# Shaping a minibinder against thiamine-phosphate pyrophosphorylase

We begin with a helical minibinder of 76 residues that has no convincing predicted position on its target, thiamine-phosphate pyrophosphorylase from Nautiliaceae. Everything we say about binding is inferred from computed structures, and none of it is measured.

Here is the target: MLSYFITSSDYPIQQTFKAIKTYKPDFVCYRNKKYFNLNEIIEFAKFAKKYSKIFINYDDLKDEKLLKYFDGIHFPTSKMDLAKKYHGKIKIASTHSIKEVKKAKNLGFDYITFSPVFNSKGRDGLGIEKLNEICEIFPNTIALGGIISEKEIKEIEKSKAIGFGSIRYFLRINNEK

And here is the starting binder: SERERKSLEKADDLADRYIEAAMRGEPFSEDAFLAEAQRQGILDDDASLMLLYVKSKLQQLRDEALGVTPEERARQ

This is the structural model for those sequences.
Amino acid sequence: MLSYFITSSDYPIQQTFKAIKTYKPDFVCYRNKKYFNLNEIIEFAKFAKKYSKIFINYDDLKDEKLLKYFDGIHFPTSKMDLAKKYHGKIKIASTHSIKEVKKAKNLGFDYITFSPVFNSKGRDGLGIEKLNEICEIFPNTIALGGIISEKEIKEIEKSKAIGFGSIRYFLRINNEK
Amino acid sequence: SERERKSLEKADDLADRYIEAAMRGEPFSEDAFLAEAQRQGILDDDASLMLLYVKSKLQQLRDEALGVTPEERARQ
Repeated sequence: MLSYFITSSDYPIQQTFKAIKTYKPDFVCYRNKKYFNLNEIIEFAKFAKKYSKIFINYDDLKDEKLLKYFDGIHFPTSKMDLAKKYHGKIKIASTHSIKEVKKAKNLGFDYITFSPVFNSKGRDGLGIEKLNEICEIFPNTIALGGIISEKEIKEIEKSKAIGFGSIRYFLRINNEK
Repeated sequence: SERERKSLEKADDLADRYIEAAMRGEPFSEDAFLAEAQRQGILDDDASLMLLYVKSKLQQLRDEALGVTPEERARQ
């Protein structure tokens, strides 16, 4: 099953590096959204490429020359139409509904995330049954939202999703102490 | 292409060498960096990106020596 680590500026970059080295996720996405740091992005890419295919969140791609360091781009739902400008890169779209999944399919995305599958940040999860419906429309679906432990991962393993994505699941190594 | 991949790898290696030299107290020269990049056949775009990276890294190291945190620097 594909594992997708999505980073957060709420954690020091060294904790992110420790998580990548420990879990060796198949995919990792640099996602900050709060500030632009050229040095941090390049150091992230140079470290993470040893373990994973590496992605950058579209809103963090402030200088297109940085794309040379990344295997692909993860587009937020509102930016899916901009993906056509980028060739030769793996493209992931964030989706939250059947309508958005159909849009991503029509735009030719390589992968989607579908969220929230489980309860997360005060939102009710859409559930495994809905996730399976999405996977029938878009086979390369990565489950996202409320995945914080092996319990959620075991449920996704029984679904039609190709994998799971999380922020906190991979960073829990810092909280276990 | 293979040439493009090798160019970026060479640029990364060159950047690391210049950062290490600066950490030993050697002055950083943009002209020397770009001249070496050209001599190694590094593509202009890769050399320009790595020059910015070296400058950003050296500024980060100076800030750390002065006790400036990443959060304080981001607010500036």

Each candidate carries one or two replacements and is compared with the best design so far, which we call the template.

## Y53F/Q60E

We remove a hydroxyl and turn an amide into an acid, both on the binder's helix 3. With the template unplaced, neither Y53 nor Q60 has a known partner. Y53F/Q60E is a predicted loss for binding. The candidate is also unplaced, so contacts offer no explanation.

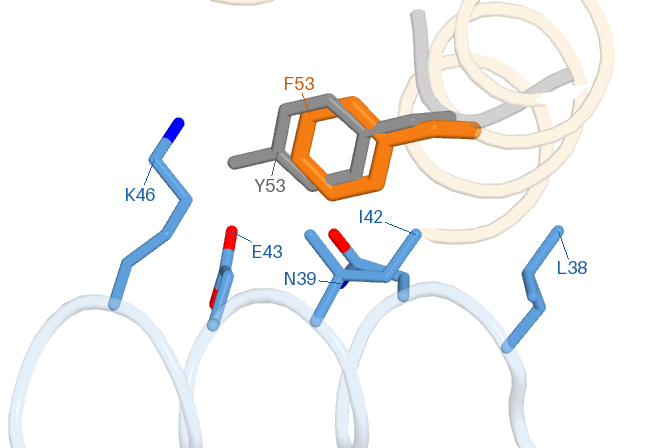
Y53F near target L38, N39, I42, E43 and K46, with the old side chain gray, the new one orange and target residues blue. In every panel, a dashed line is a polar contact in that particular model; the text counts only contacts that most of the models share.

## D46N

This replacement neutralizes binder D46, a helix 3 residue with no established contacts. The computed call on D46N is unfavorable. The charge may matter, but no reliable pose emerges to tell us why.

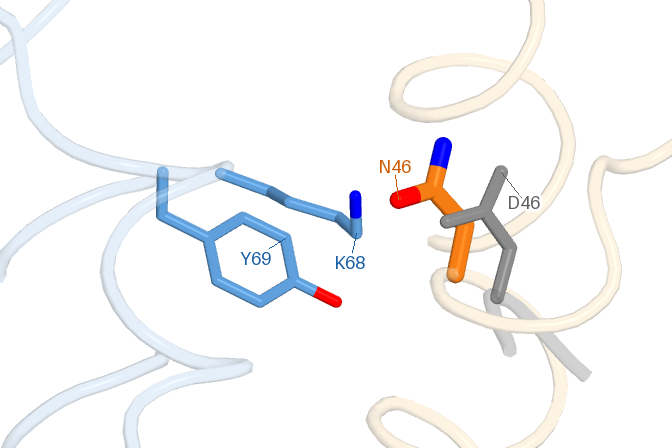
D46N beside target K68 and Y69.

## K57R/A74L

Now we keep a positive charge on helix 3 and add bulk on helix 4, again at positions without known partners. Against the template, K57R/A74L loses on predicted affinity. Its placement stays uncertain, and we cannot separate the two effects.

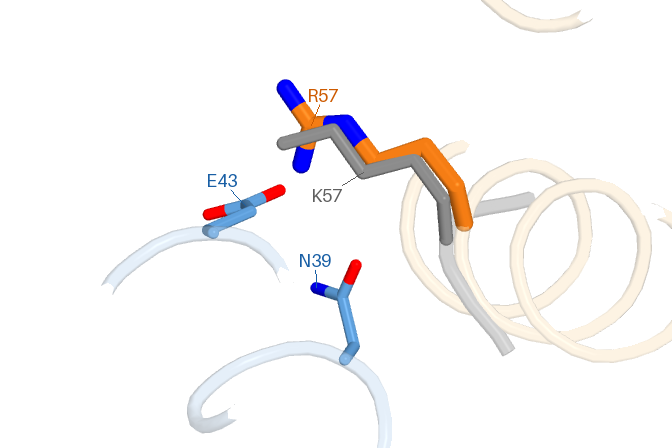
K57R beside target N39 and E43.

## L49V/A74K

Here we shorten a helix 3 leucine and put a charge on helix 4. Neither original residue has dependable contacts. The binder bearing L49V/A74K is expected to engage the target less tightly than the template does. Again we have no trustworthy interface to inspect.

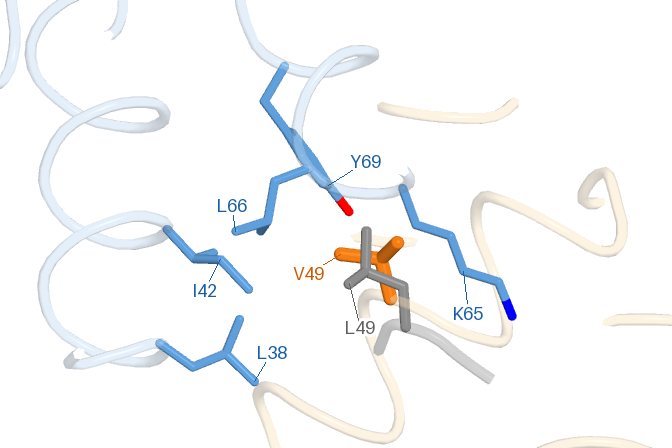
L49V among target L38, I42, K65, L66 and Y69.

## Y53P

Binder Y53, still without an assigned partner, becomes proline. When you put Y53P into the binder, predicted affinity falls. No settled pose appears. Proline cannot donate a backbone hydrogen bond, so it may disturb helix 3.

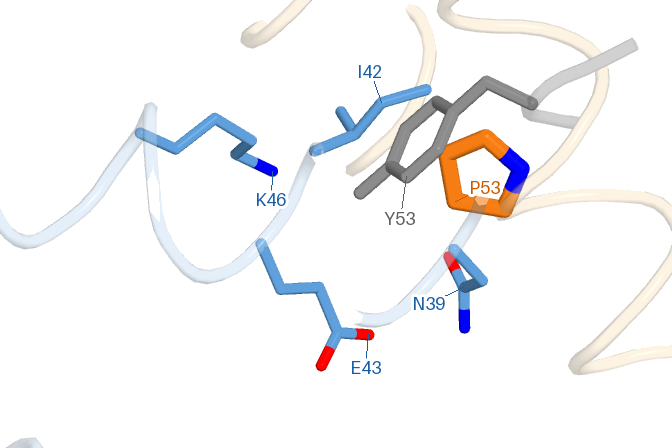
Y53P near target N39, I42, E43 and K46.

## D16W/A74I

These replacements add hydrophobic bulk to helices 1 and 4, where we cannot yet say what D16 and A74 touch. If D16W/A74I is engineered in, the target should, by the prediction, find it an essentially unchanged partner. The candidate remains unplaced, and we keep the starting design.

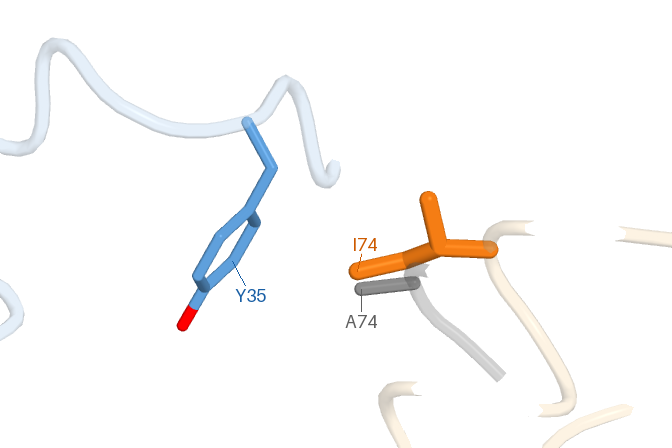
A74I beside target Y35.

## D12E

On helix 1, binder D12 has no known contact. Glutamate keeps its charge and adds one methylene. D12E is a large predicted gain for binding.

We now have a credible pose, in which E12 hydrogen-bonds to target Y69 and lies against it. The extra reach probably lets the carboxylate meet the tyrosine while the longer chain supplies packing. This candidate becomes our template.

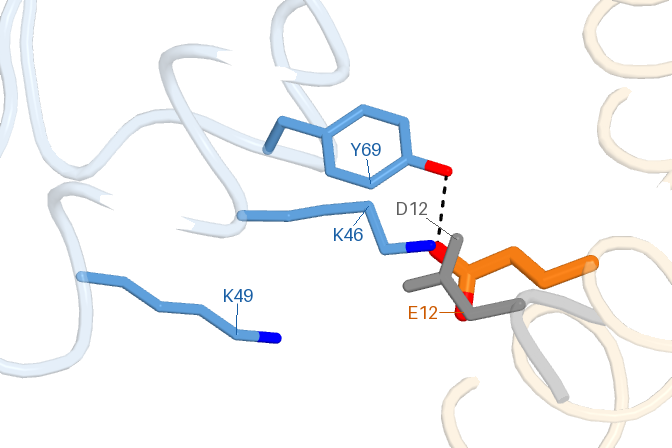
D12E with target K46, K49 and Y69.

## Y53P with E12 in place

In this template, binder Y53 rests against target N39, I42 and E43, and hydrogen-bonds to E43. We evaluate proline here again, and the computed verdict is strongly unfavorable. The pose is no longer reliable. Losing the ring and hydroxyl, and perhaps bending the helix, could account for that.

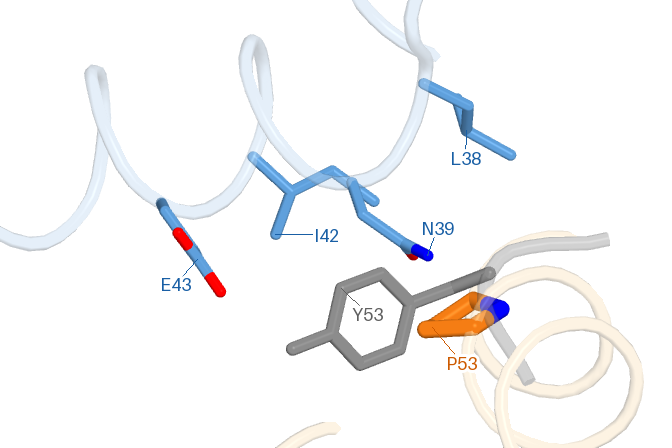
Y53P with target L38, N39, I42 and E43.

## L8V/D45S

Binder L8, on helix 1, leans on target Y69, while D45, on helix 3, lies against target K65. We shorten both. Against the template, L8V/D45S loses heavily on predicted affinity.

V8 still touches Y69, and S45 hydrogen-bonds to target K68. Binder E12 and D16 even gain salt bridges, to target K49 and K46 respectively. But E12 loses its hydrogen bond to Y69, and binder S56 loses its packing and a backbone hydrogen bond at target N39. The new charge pairs apparently cannot make up for this, though we cannot blame either replacement alone.

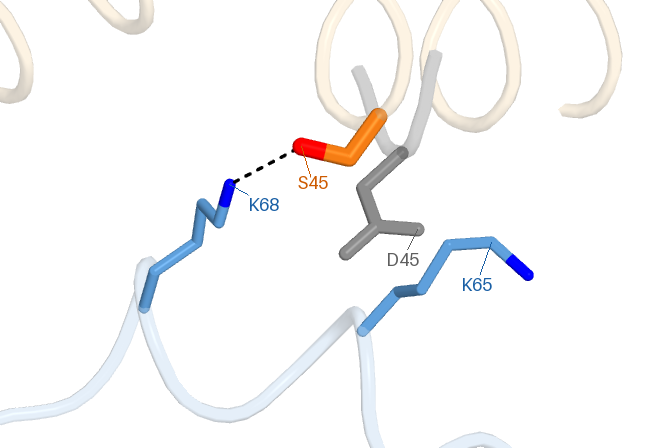
D45S beside target K65 and K68.

## L49G/L52Y

On helix 3, binder L49 nestles among target I42, K65 and Y69, whereas L52 only grazes target L38 and D63. We strip away the first side chain and enlarge the second. The binder bearing L49G/L52Y is predicted to hold the target far less tightly than the template does.

It has no dependable placement. Glycine may leave a hydrophobic gap and loosen the helix, tyrosine may crowd its neighbors, or both.

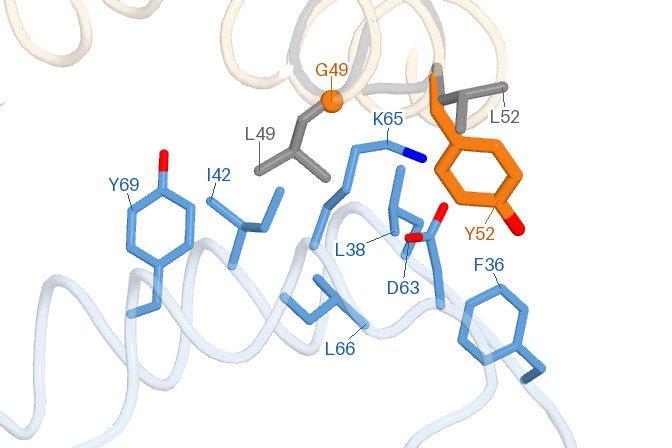
L49G/L52Y laid onto the earlier design's pose, near target L38, I42, D63, K65 and Y69.

## Y53L/A74I

We return to binder Y53, which spans target N39, I42 and E43, and also change A74, which touches target Y35 from helix 4. When you put Y53L/A74I into the binder, modelled affinity drops sharply.

L53 reaches only N39. I74 still meets Y35, but binder P70 no longer does, and a new salt bridge from binder E12 to target K46 does not rescue the candidate. Leucine probably lacks tyrosine's reach and polar tip, although I74 may share responsibility.

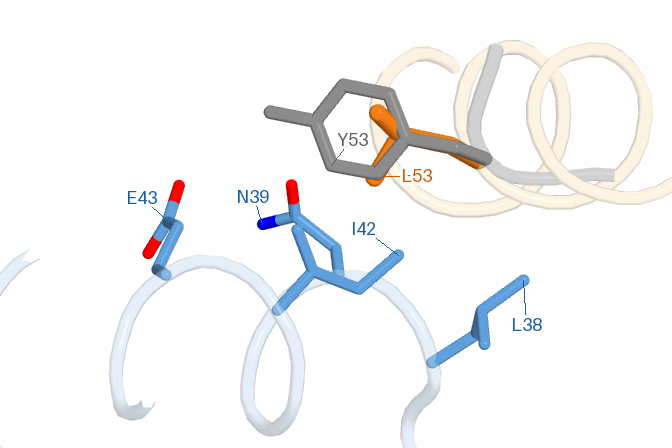
Y53L with target L38, N39, I42 and E43.

## S1Q/Q60T

Binder S1, in the terminal loop, makes no lasting contact, while Q60, on helix 3, hydrogen-bonds to target N39. If S1Q/Q60T is engineered in, the target is expected to find it a much tighter partner.

T60 hydrogen-bonds to both N37 and N39 of the target, and binder E12 adds a salt bridge to target K46. Threonine's compact hydroxyl-bearing side chain seems to suit the paired asparagines. Q1 has no steady contact either, making T60 the likelier cause, but neither is tested alone. We carry both into the new template.

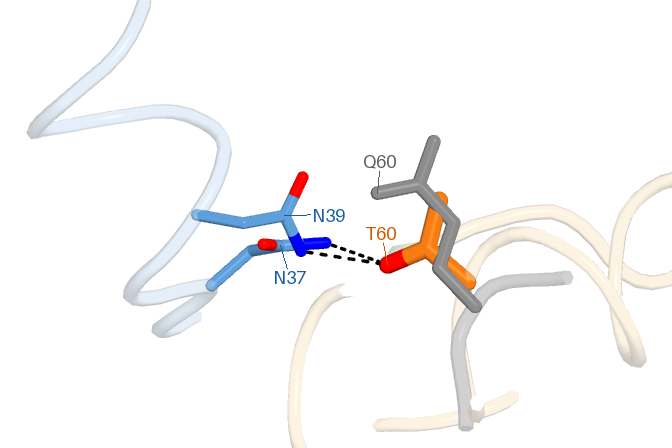
Q60T with target N37 and N39.

## M50K

Binder M50, on helix 3, sits against target Y69, and we exchange it for a charged chain of similar length. M50K is a major predicted loss for binding, and the candidate has no secure pose. Lysine is probably costly to bury against that ring, particularly on a surface already rich in lysines.

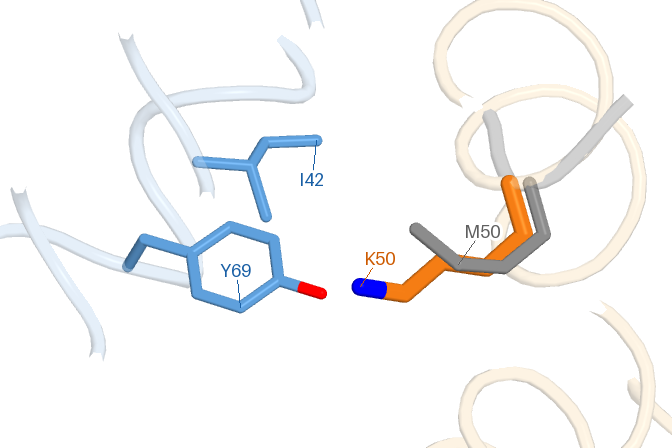
M50K laid onto the earlier design's pose, beside target I42 and Y69.

## S56H/K57S

On helix 3, binder S56 hydrogen-bonds to target N37 and N39, with both backbones taking part at N39. Its neighbor K57 rests on N39 and forms a salt bridge with target E43. The computed assessment of S56H/K57S is decidedly unfavorable.

H56 now contacts target L38 instead, and S57 hydrogen-bonds to N39 but cannot replace the salt bridge. Binder S48 gains contact with target K65, yet Y53 loses its packing on E43 and T60 loses both hydrogen bonds. Histidine may be too bulky for this close approach, though the lost charge could matter too.

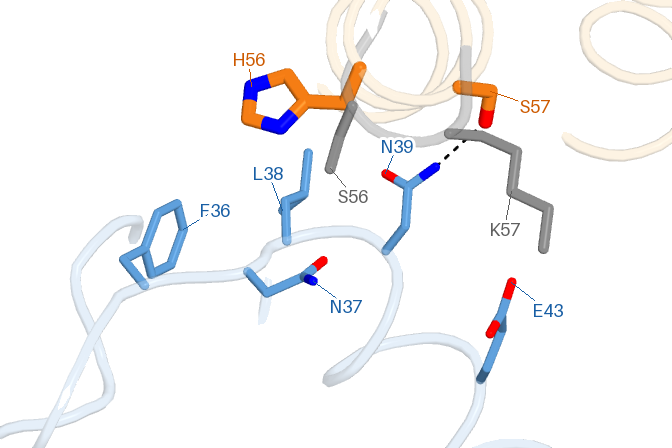
S56H/K57S with target N37, L38, N39 and E43.

## K57W

Here binder K57, the partner of target N39 and E43, changes alone to a large, neutral aromatic. Against the template, K57W loses by a wide margin on predicted affinity. The binder adopts a different pose, with W57 against target Q14. Losing the salt bridge while adding bulk plausibly makes the original arrangement unattractive.

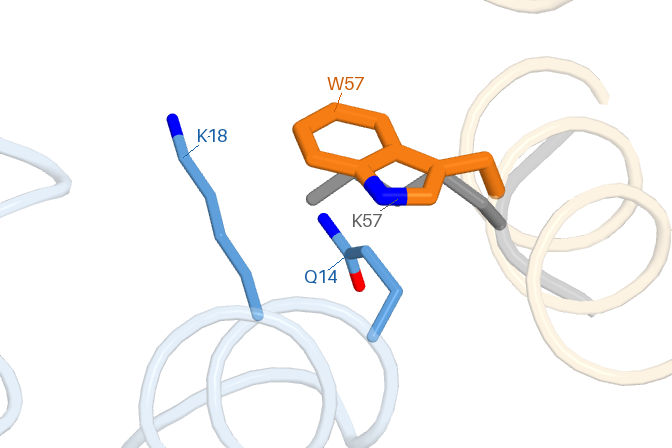
K57W with the old binder laid onto the new pose, near target Q14 and K18.

## What this target wants

The best design is S1Q/D12E/Q60T, with a confidently modelled interface and far stronger predicted binding than the start.

Its sequence is: QERERKSLEKAEDLADRYIEAAMRGEPFSEDAFLAEAQRQGILDDDASLMLLYVKSKLQTLRDEALGVTPEERARQ

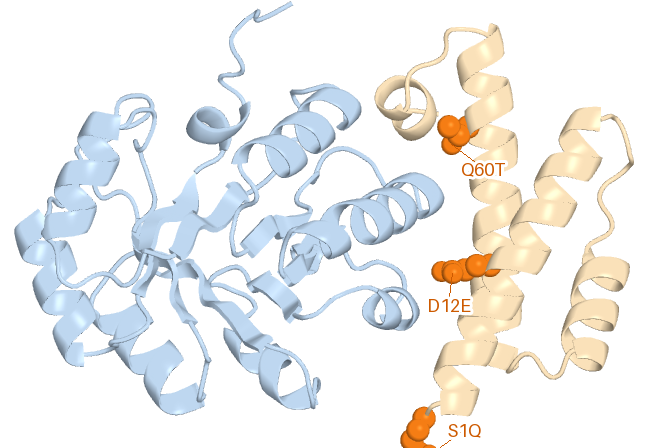
The final complex, with the target pale blue, the binder pale orange and side chains that differ from the start as orange spheres.

The predictions favor a helix 3 that combines hydrophobic packing with close polar contacts. Binder L49 covers target I42, K65 and Y69, L52 meets L38, and M50 joins L8 of helix 1 against Y69. At binder position 12, they favor glutamate, long enough to engage both Y69 and K46 of the target.

Further along, they favor tyrosine at binder position 53, spanning target L38, N39, I42 and E43, and the small hydroxyl residues S56 and T60 facing target N37 and N39. Charges are complementary, with binder K57 opposite target E43 and binder D46 opposite target K68. At the edges, binder D45 touches target K65, and P70 and A74 rest on target Y35.

They disfavor proline at 53, lysine at 50 and tryptophan at 57. Shrinking 8, 45, 49 or 53 and enlarging 52 or 56 also look risky, though that evidence comes from paired replacements. Above all, added salt bridges do not appear to compensate for disrupting the contacts around target Y69 and N39.